Mutating a nanobody against a bacterial EFTu-like domain

The starting design was a nanobody that lay across the strands and loops of its target, a bacterial translation elongation factor EFTu-like domain-containing protein, making contact through CDR2, CDR3 and part of its framework. All structures and binding effects described here were predicted, and none was measured.

Target sequence: MAERPVGTVTHYFGKPQVGIVALSGRVATGDTLRFLGHGADFRQTVKSMQLDHVGIDTASTGTEVGIRVNKRVREGTTVYRVTAGSQGWFGKLKALFLSE

Starting nanobody: EVQLLESGGGEVQPGGSLRLSCAASGFTFSRSSMSWYRQAPGKQREWVSTIFRSGETVYAESVKGRFTISRDNAKNTLYLQMSSLRAEDTAVYYCAKRNIRYGDDDDDPSLSKYWGQGTLVTVKP

Computed backbone of the complex, before any changes:
């Protein structure tokens, strides 16, 4: 599993459960993100994002976006994009073949 | 009334340095997270850096290692030290504060940020 930093939480709105994330990398709906630090360590799929109260499907560096989160995040929580790397199912399959 | 006033912009050569200041009033500065943004001609305003009330700092990838955000709570002043400036750093730089009510977790996400009027930084080609 590869984790690439894509942003930092700059604010959290508790009632709507929205984390405001200042992006240092590209994020799209459907991506899996990991929220890590300041008491958080969890992964979730991005189901919706907003920029300036408008729903968006993709966002890039230089923006602050609102992302609905399943658990509380705090200022300073680091956000990673999680992707299936070369060590994903290919690595597991290769190890299985070699262990014969 | 929240007021934010940026200063310190100007023209510099590539590789040069500038220090921006933002004088703040109308709120308890030491209890606020503060940010810098910039807007180049023809582009959307982009986030540059944030300093949290804890003193922790975060930076956009494009400025990491070259810019340093800091604050002086006794002077109610936010700073941005810029070095190794490049042509792509040319922009109007804005100081910003999120409009926050007591109980941060219950804040209304529709609330706007407070912005300064901006200060122009030009890096000559």
């Amino acid at each position: 599993m590869a984790e690439r930093p894509v942003g930092t939480v700059t604010h959290y709105f508790g009632k709507p459960q929205v984390g405001i994330v200042a992006l240092s990398g590209r994020v799209a709906t459907g991506d899996t993100l990991r929220f890590l630090g300041h008491g958080a360590d969890f992964r979730q799929t991005v189901k919706s994002m907003q920029l300036d109260h408008v729903g968006i499907d993709t966002a890039s560096t230089g923006t602050e976006v609102g992302i609905r989160v399943n658990k509380r995040v705090r200022e300073g929580t680091t956000v990673y994009r999680v992707t299936a790397g070369s060590q994903g199912w290919f690595g597991k399959l290769k190890a299985l073949f070699l262990s014969e | 009334e929240v007021q934010l006033l940026e200063s310190g912009g100007g023209e510099v050569q590539p590789g040069g340095s500038l220090r921006l200041s933002c004088a703040a009033s109308g709120f308890t500065f030491s209890r606020s997270s503060m940010s810098w943004y910039r807007q180049a001609p023809g582009k959307q305003r982009e986030w540059v850096s944030t300093i949290f009330r804890s003193g922790e700092t975060v930076y956009a990838e494009s400025v990491k290692g070259r810019f340093t955000i800091s604050r002086d709570n006794a002077k109610n002043t936010l700073y941005l030290q810029m070095s190794s400036l490049r042509a792509e750093d040319t922009a109007v730089y804005y100081c910003a504060k999120r409009n926050i009510r007591y109980g941060d977790d219950d804040d209304d996400p529709s609330l706007s940020k407070y912005w300064g009027q901006g200060t122009l930084v030009t890096v000559k080609p």

Residues were numbered sequentially along each chain, without an antibody scheme. The binder's framework residues Tyr37, Glu46 and Trp47 met the target around Ala22, Gly62 and Glu64. In CDR2, Phe52, Glu56 and Val58 covered a patch including target Thr8, Thr10 and His38. CDR3 rested on target His11, Phe13, Lys15 and Pro16 and formed salt bridges to target Glu64 and Arg72.

1. The first mutant was Asp108Val/Leu111Trp, in CDR3. Asp108 had only grazed target Phe13, and Leu111 had no lasting contact. The mutant ranked higher and became the working design. Val108 lay against target Phe13 and Pro16, while Trp111 spread over target Phe13, Ile20, Asp52, Val65 and Gly66, its backbone hydrogen-bonding to Asp52. Framework contacts with target Gly62 and Glu64 were lost. Covering more nonpolar surface probably outweighed that loss, though neither mutation was tested alone.

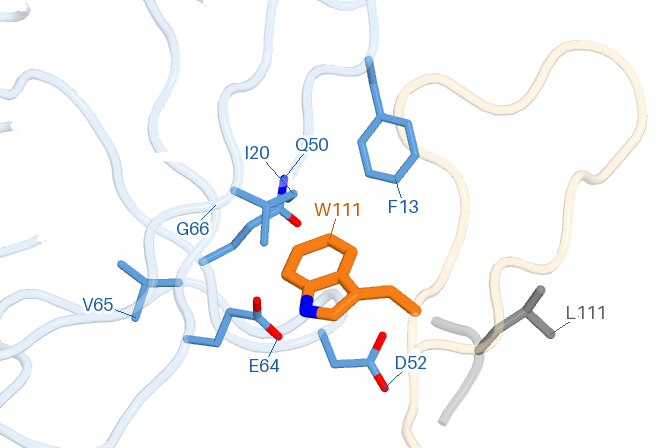
Leu111Trp near target Phe13, Ile20 and Val65, with the old binder laid onto the new pose, the old side chain gray, the new one orange and target residues blue. Each close-up shows one of several predicted models, with close polar atoms joined by dashes; a bond that most other predictions lack is treated as absent in the text.

2. Thr50Gln/Val58Ser changed CDR2, where Thr50 had brushed target Thr10 and Val58 had rested on target Thr8. This mutant was expected to be a weaker binder and was dropped. It could not be placed reliably, so lost nonpolar contact from serine or crowding by glutamine remained only possibilities.

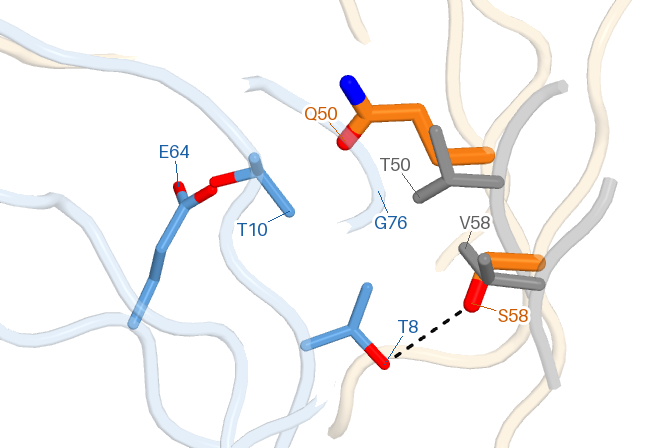
Thr50Gln/Val58Ser with target Thr8, Thr10, Glu64 and Gly76.

3. Ser110Asp replaced a CDR3 serine whose backbone hydrogen-bonded to target His53. It ranked lower, and the working design stood. Asp110 only skimmed target Phe13 and His53, binder Val108 came away from target Phe13 and Pro16, and binder Trp111 also left that phenylalanine. In this setting, aspartate seemed to unsettle the neighbouring packing.

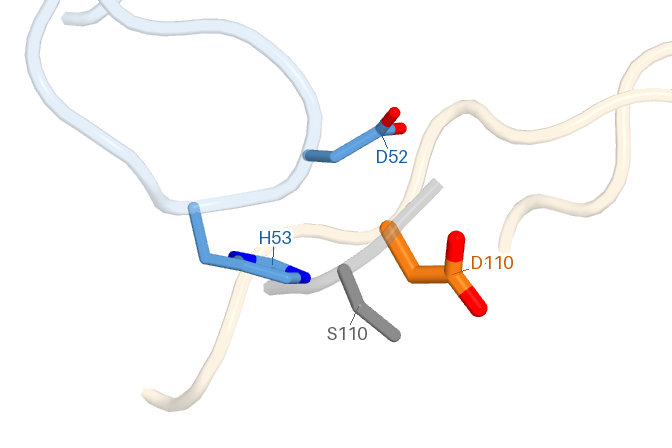
Ser110Asp beside target Asp52 and His53.

4. Arg98Asn altered a CDR3 residue that lay against target Thr10, hydrogen-bonded to it and formed a salt bridge with target Glu64. The mutant was inferior by the score, so arginine stayed. No dependable pose emerged, but a short, neutral asparagine presumably lacked the reach and charge to engage both partners.

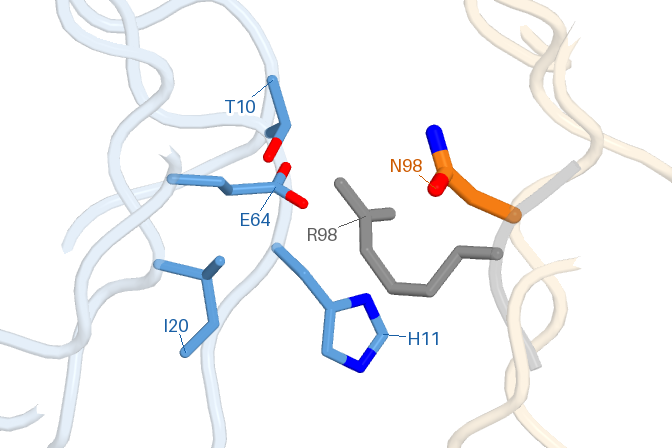
Arg98Asn laid onto the earlier pose, with target Thr10, His11, Ile20 and Glu64.

5. Ser110Ala returned to the serine whose backbone bonded to target His53. The ranking was essentially unchanged, and the working design kept serine. Ala110 made the same backbone hydrogen bond, which suggested that the serine hydroxyl contributed little.

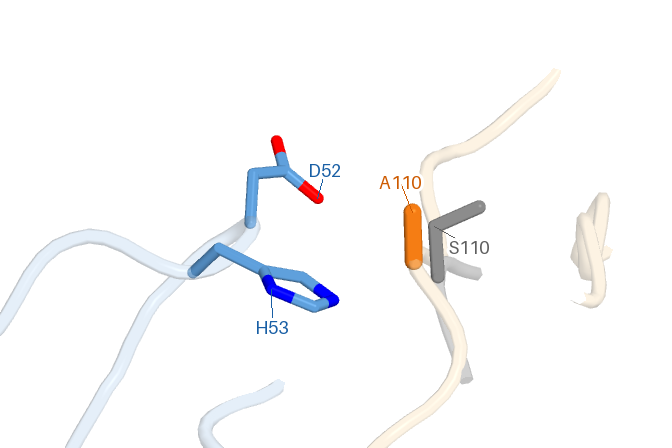
Ser110Ala beside target Asp52 and His53.

6. Phe52Leu/Glu56Arg fell in CDR2. Phe52 had sat against target Thr10, Glu75 and Gly76, and Glu56 had hydrogen-bonded to target His38. The pair ranked far lower and was discarded. Its placement was uncertain. Removing the flat ring, reversing the charge beside the histidine, or both could have been responsible.

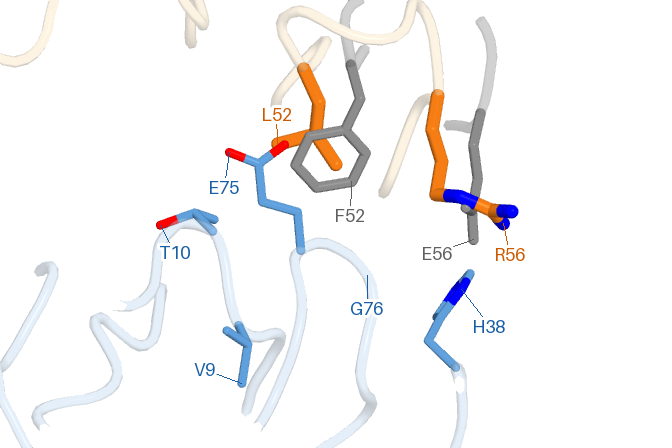
Phe52Leu/Glu56Arg with target Thr10, His38, Glu75 and Gly76.

7. Phe52Gln changed only the ring that lay on target Thr10, Glu75 and Gly76. A much weaker binder was expected, and phenylalanine was retained. There was no trustworthy pose to inspect, but a flexible, polar amide was probably a poor substitute for a broad nonpolar face.

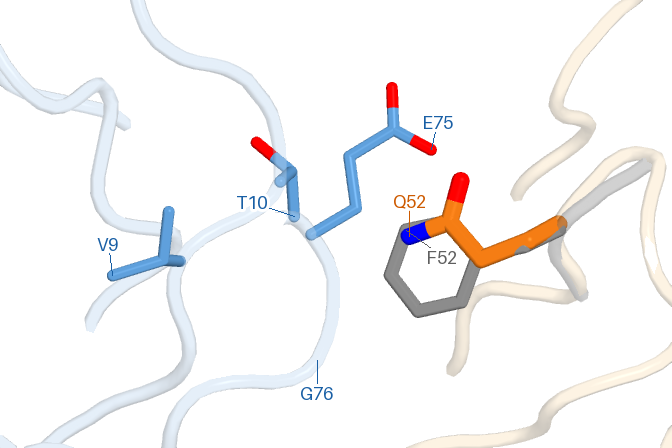
Phe52Gln laid onto the earlier pose, with target Val9, Thr10, Glu75 and Gly76.

8. Phe52Tyr added a hydroxyl to the same ring, over the same target patch. This mutant ranked lower and was set aside. Its binding geometry was unresolved. An aromatic ring was apparently not enough, perhaps because the hydroxyl found neither room nor a partner.

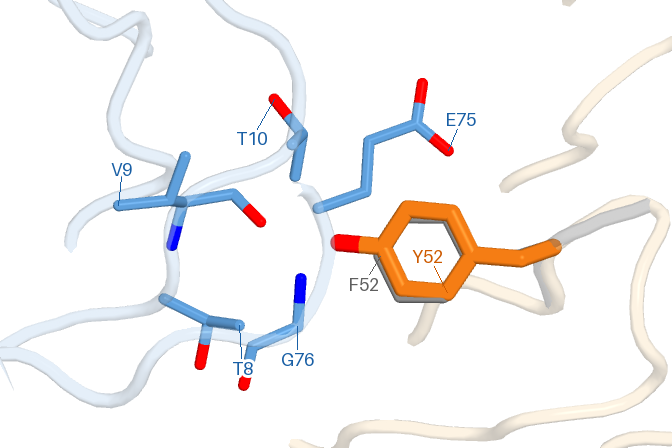
Phe52Tyr laid onto the earlier pose, with target Thr8, Thr10, Glu75 and Gly76.

9. Ser110Asp/Lys113His combined mutations in CDR3. The Ser110 backbone had bonded to target His53, and Lys113 had lain against target Glu64 in a salt bridge. Superior by the score, the pair became the working design. Asp110 now pressed against target His53 and hydrogen-bonded to it, while His113 hydrogen-bonded to target Glu64. Binder Asp107 gained a salt bridge to target Lys15, and binder Pro109 settled on target Pro16 and Val18, although binder Val108 lost its packing. Since Ser110Asp alone had ranked lower, the gain appeared to need His113, either by itself or by helping the loop accommodate aspartate.

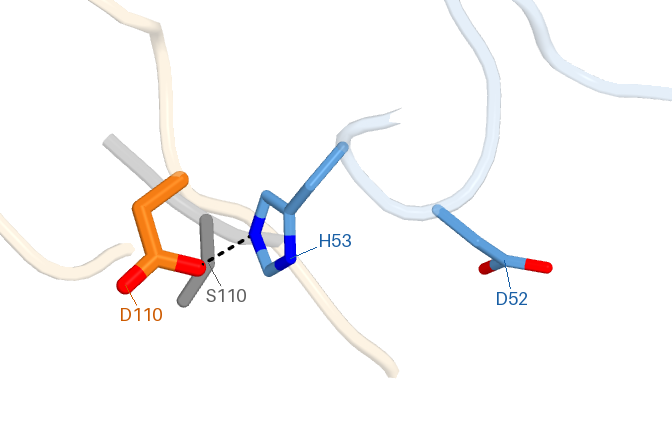
Ser110Asp in the double mutant, with target Asp52 and His53.

10. Gly103Asp put an acidic side chain on a CDR3 position with no regular target contact. The mutant was expected to be a stronger binder and was carried forward. Asp103 made no regular contact either. Elsewhere, binder Tyr37 met target Gly62 and Thr63, binder Gln44 bonded to the backbone of target Thr61, and binder His113 lost its hydrogen bond to target Glu64. The effect seemed indirect, possibly arising because replacing glycine restricted the loop.

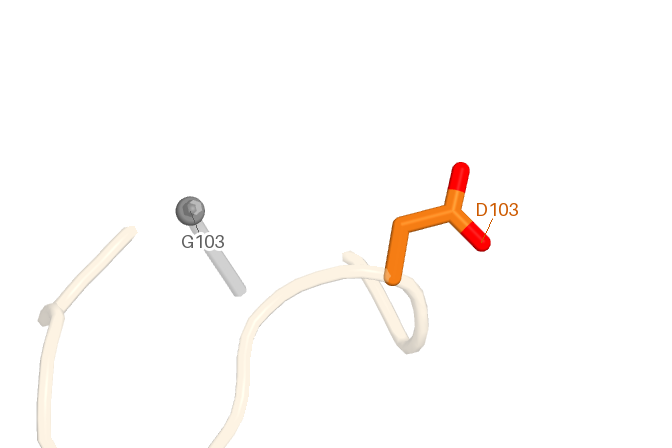
Gly103Asp, with the old binder laid onto the new pose and no target residue near enough to draw.

11. Asp106Ser changed a CDR3 residue at the fringe of target Phe13, Lys15 and Pro16. It ranked lower and was not kept. Ser106 had no stable contact, and binder Asp107 stopped resting on target Lys15. The negative charge may have helped hold this stretch near the lysine.

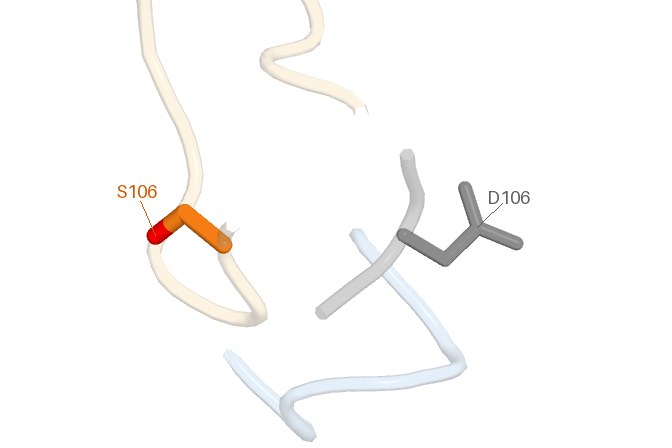
Asp106Ser, with the old binder laid onto the new pose and no target residue in drawing range.

12. Arg98Tyr replaced the arginine that hydrogen-bonded to target Thr10, including its backbone, and paired with the charge of target Glu64. The mutant was far inferior by the score and was rejected. Tyr98 hydrogen-bonded to both partners and touched target His11 and Ile20, but the pose shifted and framework contacts were rearranged. Together with the asparagine result, this pointed to a need for arginine's charge and reach.

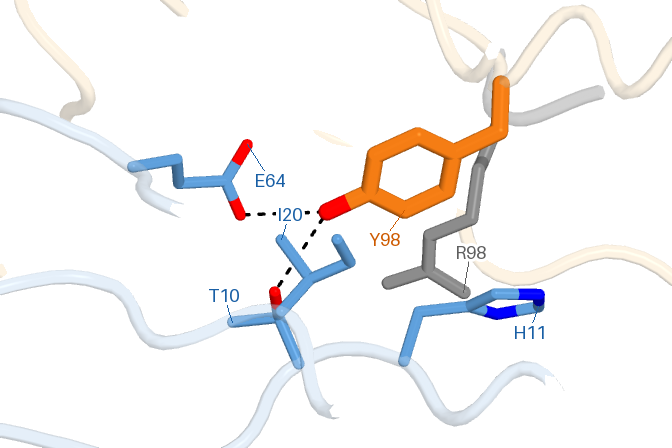
Arg98Tyr with target Thr10, His11, Ile20 and Glu64, the old binder laid onto the new pose.

13. Asn99Val altered the next CDR3 residue, which had no persistent contact with the target. It ranked far lower, so asparagine remained. Val99 also stayed clear of the target, while hydrogen bonds from binder Gln44 to target Thr61 and from binder His113 to target Thr63 disappeared. Asparagine may have supported the loop's shape, but the contacts did not explain so large a drop.

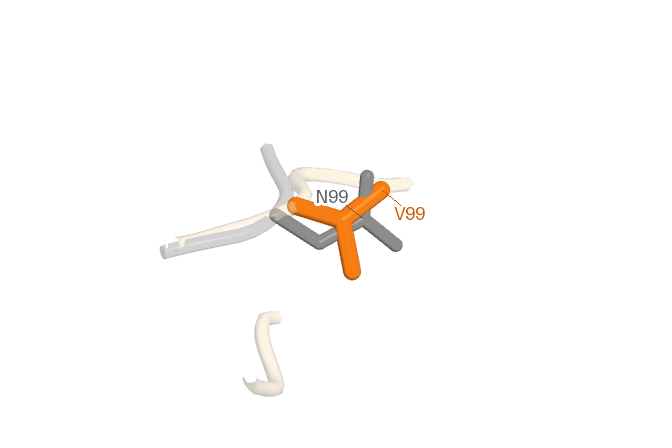
Asn99Val, with no target residue close enough to show.

14. Arg53Lys/Asp106Ser joined a CDR2 position lacking steady contact to the aspartate that skirted target Phe13, Lys15 and Pro16. This was expected to be a much weaker binder, and it was dropped. Neither new residue engaged the target. Among mixed changes elsewhere, binder Trp111 lost its hydrogen bond to the backbone of target Glu64. Asp106Ser alone had cost less, suggesting an added penalty from Arg53Lys for reasons that were unclear.

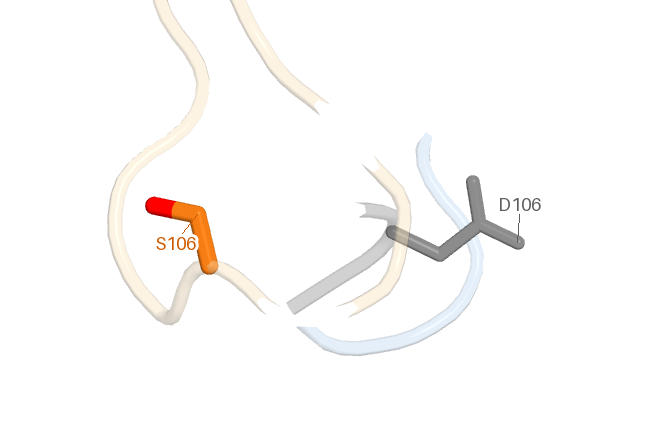
Asp106Ser in the double mutant, with the old binder laid onto the new pose and no target residue near enough to draw.

15. Asp107Asn neutralized the CDR3 residue that lay against target Lys15 in a salt bridge. The mutant was inferior by the score, leaving the working design unchanged. Asn107 held no lasting contact, and binder Gln44 lost its bond to target Thr61. Because asparagine is nearly the size of aspartate, the missing charge was the likely cause.

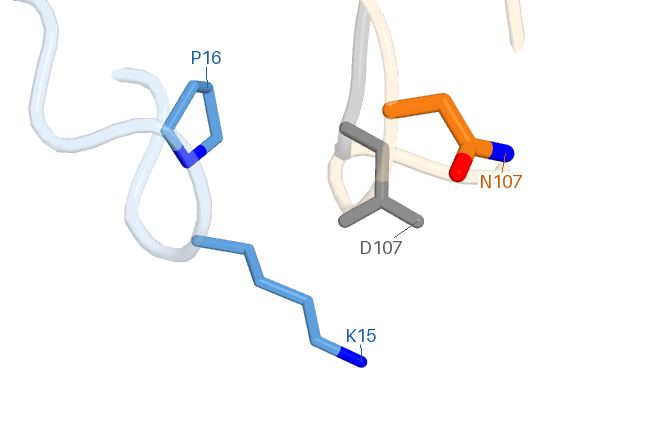
Asp107Asn with target Lys15 and Pro16.

16. Ser33Thr added a methyl group to a CDR1 residue with no consistent target contact. It ranked higher and entered the working design. Thr33 just reached target Glu75, while the bonds from binder Gln44 to target Thr61 and from binder His113 to target Thr63 were lost. The methyl may have filled a little space, though the contacts offered no clear explanation.

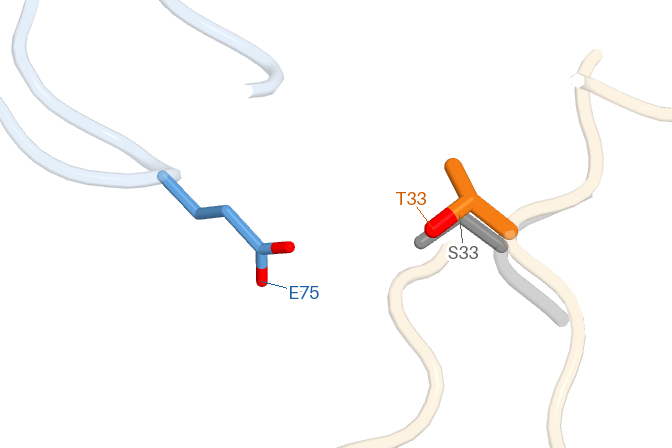
Ser33Thr beside target Glu75.

17. Phe52Tyr was tried in this newer working design, where Phe52 still covered target Thr10, Glu75 and Gly76. It ranked far lower and was discarded. Again no reliable pose was found, strengthening the inference that this patch tolerated the extra hydroxyl poorly.

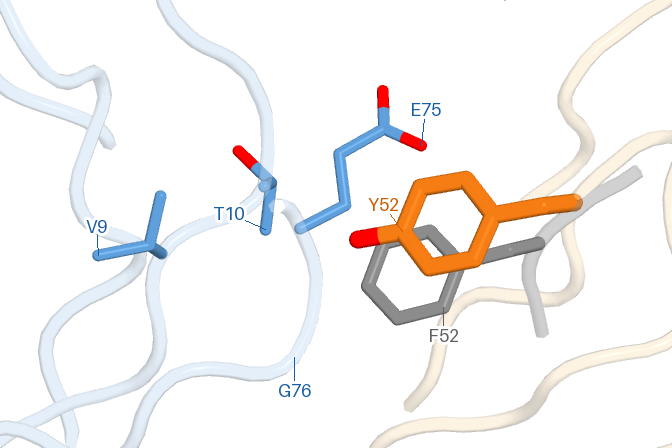
Phe52Tyr with target Val9, Thr10, Glu75 and Gly76.

18. Ile100Leu/Pro109Tyr changed CDR3, where Ile100 had touched target His11 and Phe13, and Pro109 had nestled against target Phe13, Pro16 and Val18. By the score the mutant was far inferior, and it was not adopted. Leu100 kept only target His11. Tyr109 retained proline's partners and added hydrogen bonds to target Gln50 and His53, but binder Arg45 lost its hold on target Gly62. Isoleucine's shape or proline's rigidity may have mattered more than the added bonds.

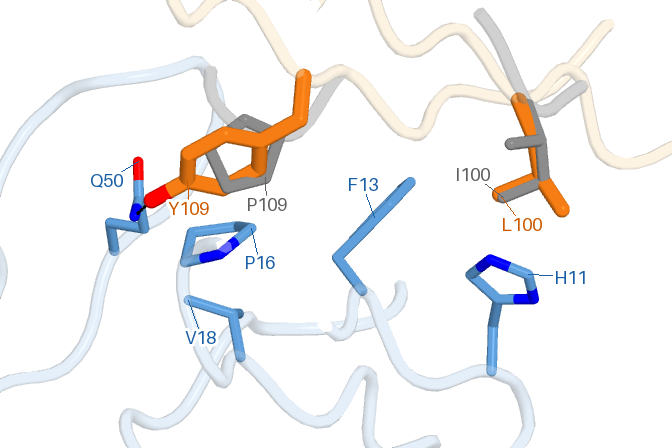
Ile100Leu/Pro109Tyr with target His11, Phe13, Pro16, Val18 and Gln50.

19. Ser54Thr/Asp110Pro altered a CDR2 serine without steady contact and the CDR3 aspartate that touched and hydrogen-bonded to target His53. The pair was expected to be a far weaker binder and was left behind. Pro110 scarcely reached the histidine, and framework contacts with target Thr61 and Gly62 were lost. Proline could not supply aspartate's side-chain bond and may have bent the loop, although Ser54Thr could have shared the cost.

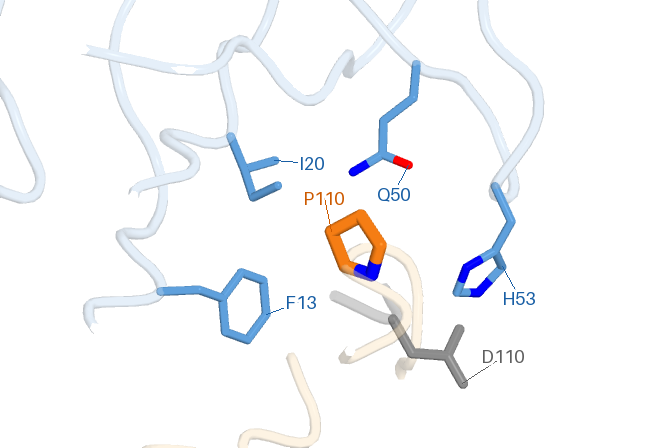
Asp110Pro with target Phe13, Ile20, Gln50 and His53.

The best design overall was mutant 16, carrying Ser33Thr/Gly103Asp/Asp108Val/Ser110Asp/Leu111Trp/Lys113His. It ranked far higher than the start, and its interface was predicted with confidence.

Final nanobody: EVQLLESGGGEVQPGGSLRLSCAASGFTFSRSTMSWYRQAPGKQREWVSTIFRSGETVYAESVKGRFTISRDNAKNTLYLQMSSLRAEDTAVYYCAKRNIRYDDDDDVPDWSHYWGQGTLVTVKP

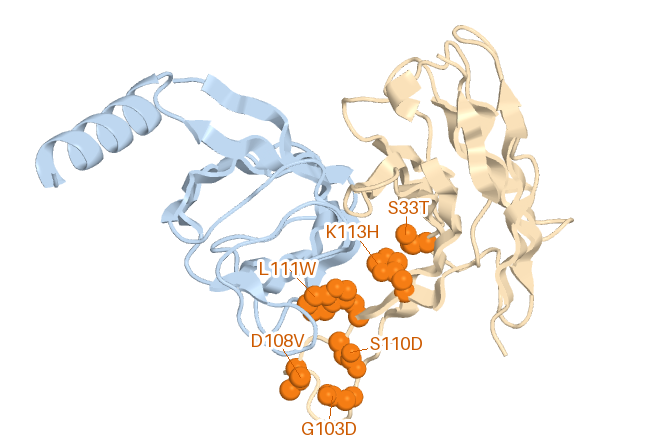
The whole final complex, with the target pale blue, the binder pale orange and the side chains that differ from the start as orange spheres.

The predictions favored a binder with well-fitted nonpolar side chains: Phe52 on target Thr10, Glu75 and Gly76, and a large aromatic Trp111 over target Ile20, Val65 and Gly66. Binder Ile100 and Pro109 completed the packing around target Phe13, though they, like Trp111, were tested only in paired mutations. Among polar contacts, the predictions favored a long, positive Arg98 spanning target Thr10 and Glu64, a negative Asp107 at target Lys15, and Asp110 at target His53 when accompanied by binder His113. The framework added contacts along target Ser60 to Thr63, and at the margins the binder fared better with Thr33, Asn99, Asp103 and Asp106.

The changes to avoid, by these predictions, were replacing binder Phe52 even with tyrosine, removing the charges facing target Lys15 or the charge of binder Arg98, and treating a loop position as free to change merely because it did not touch the target.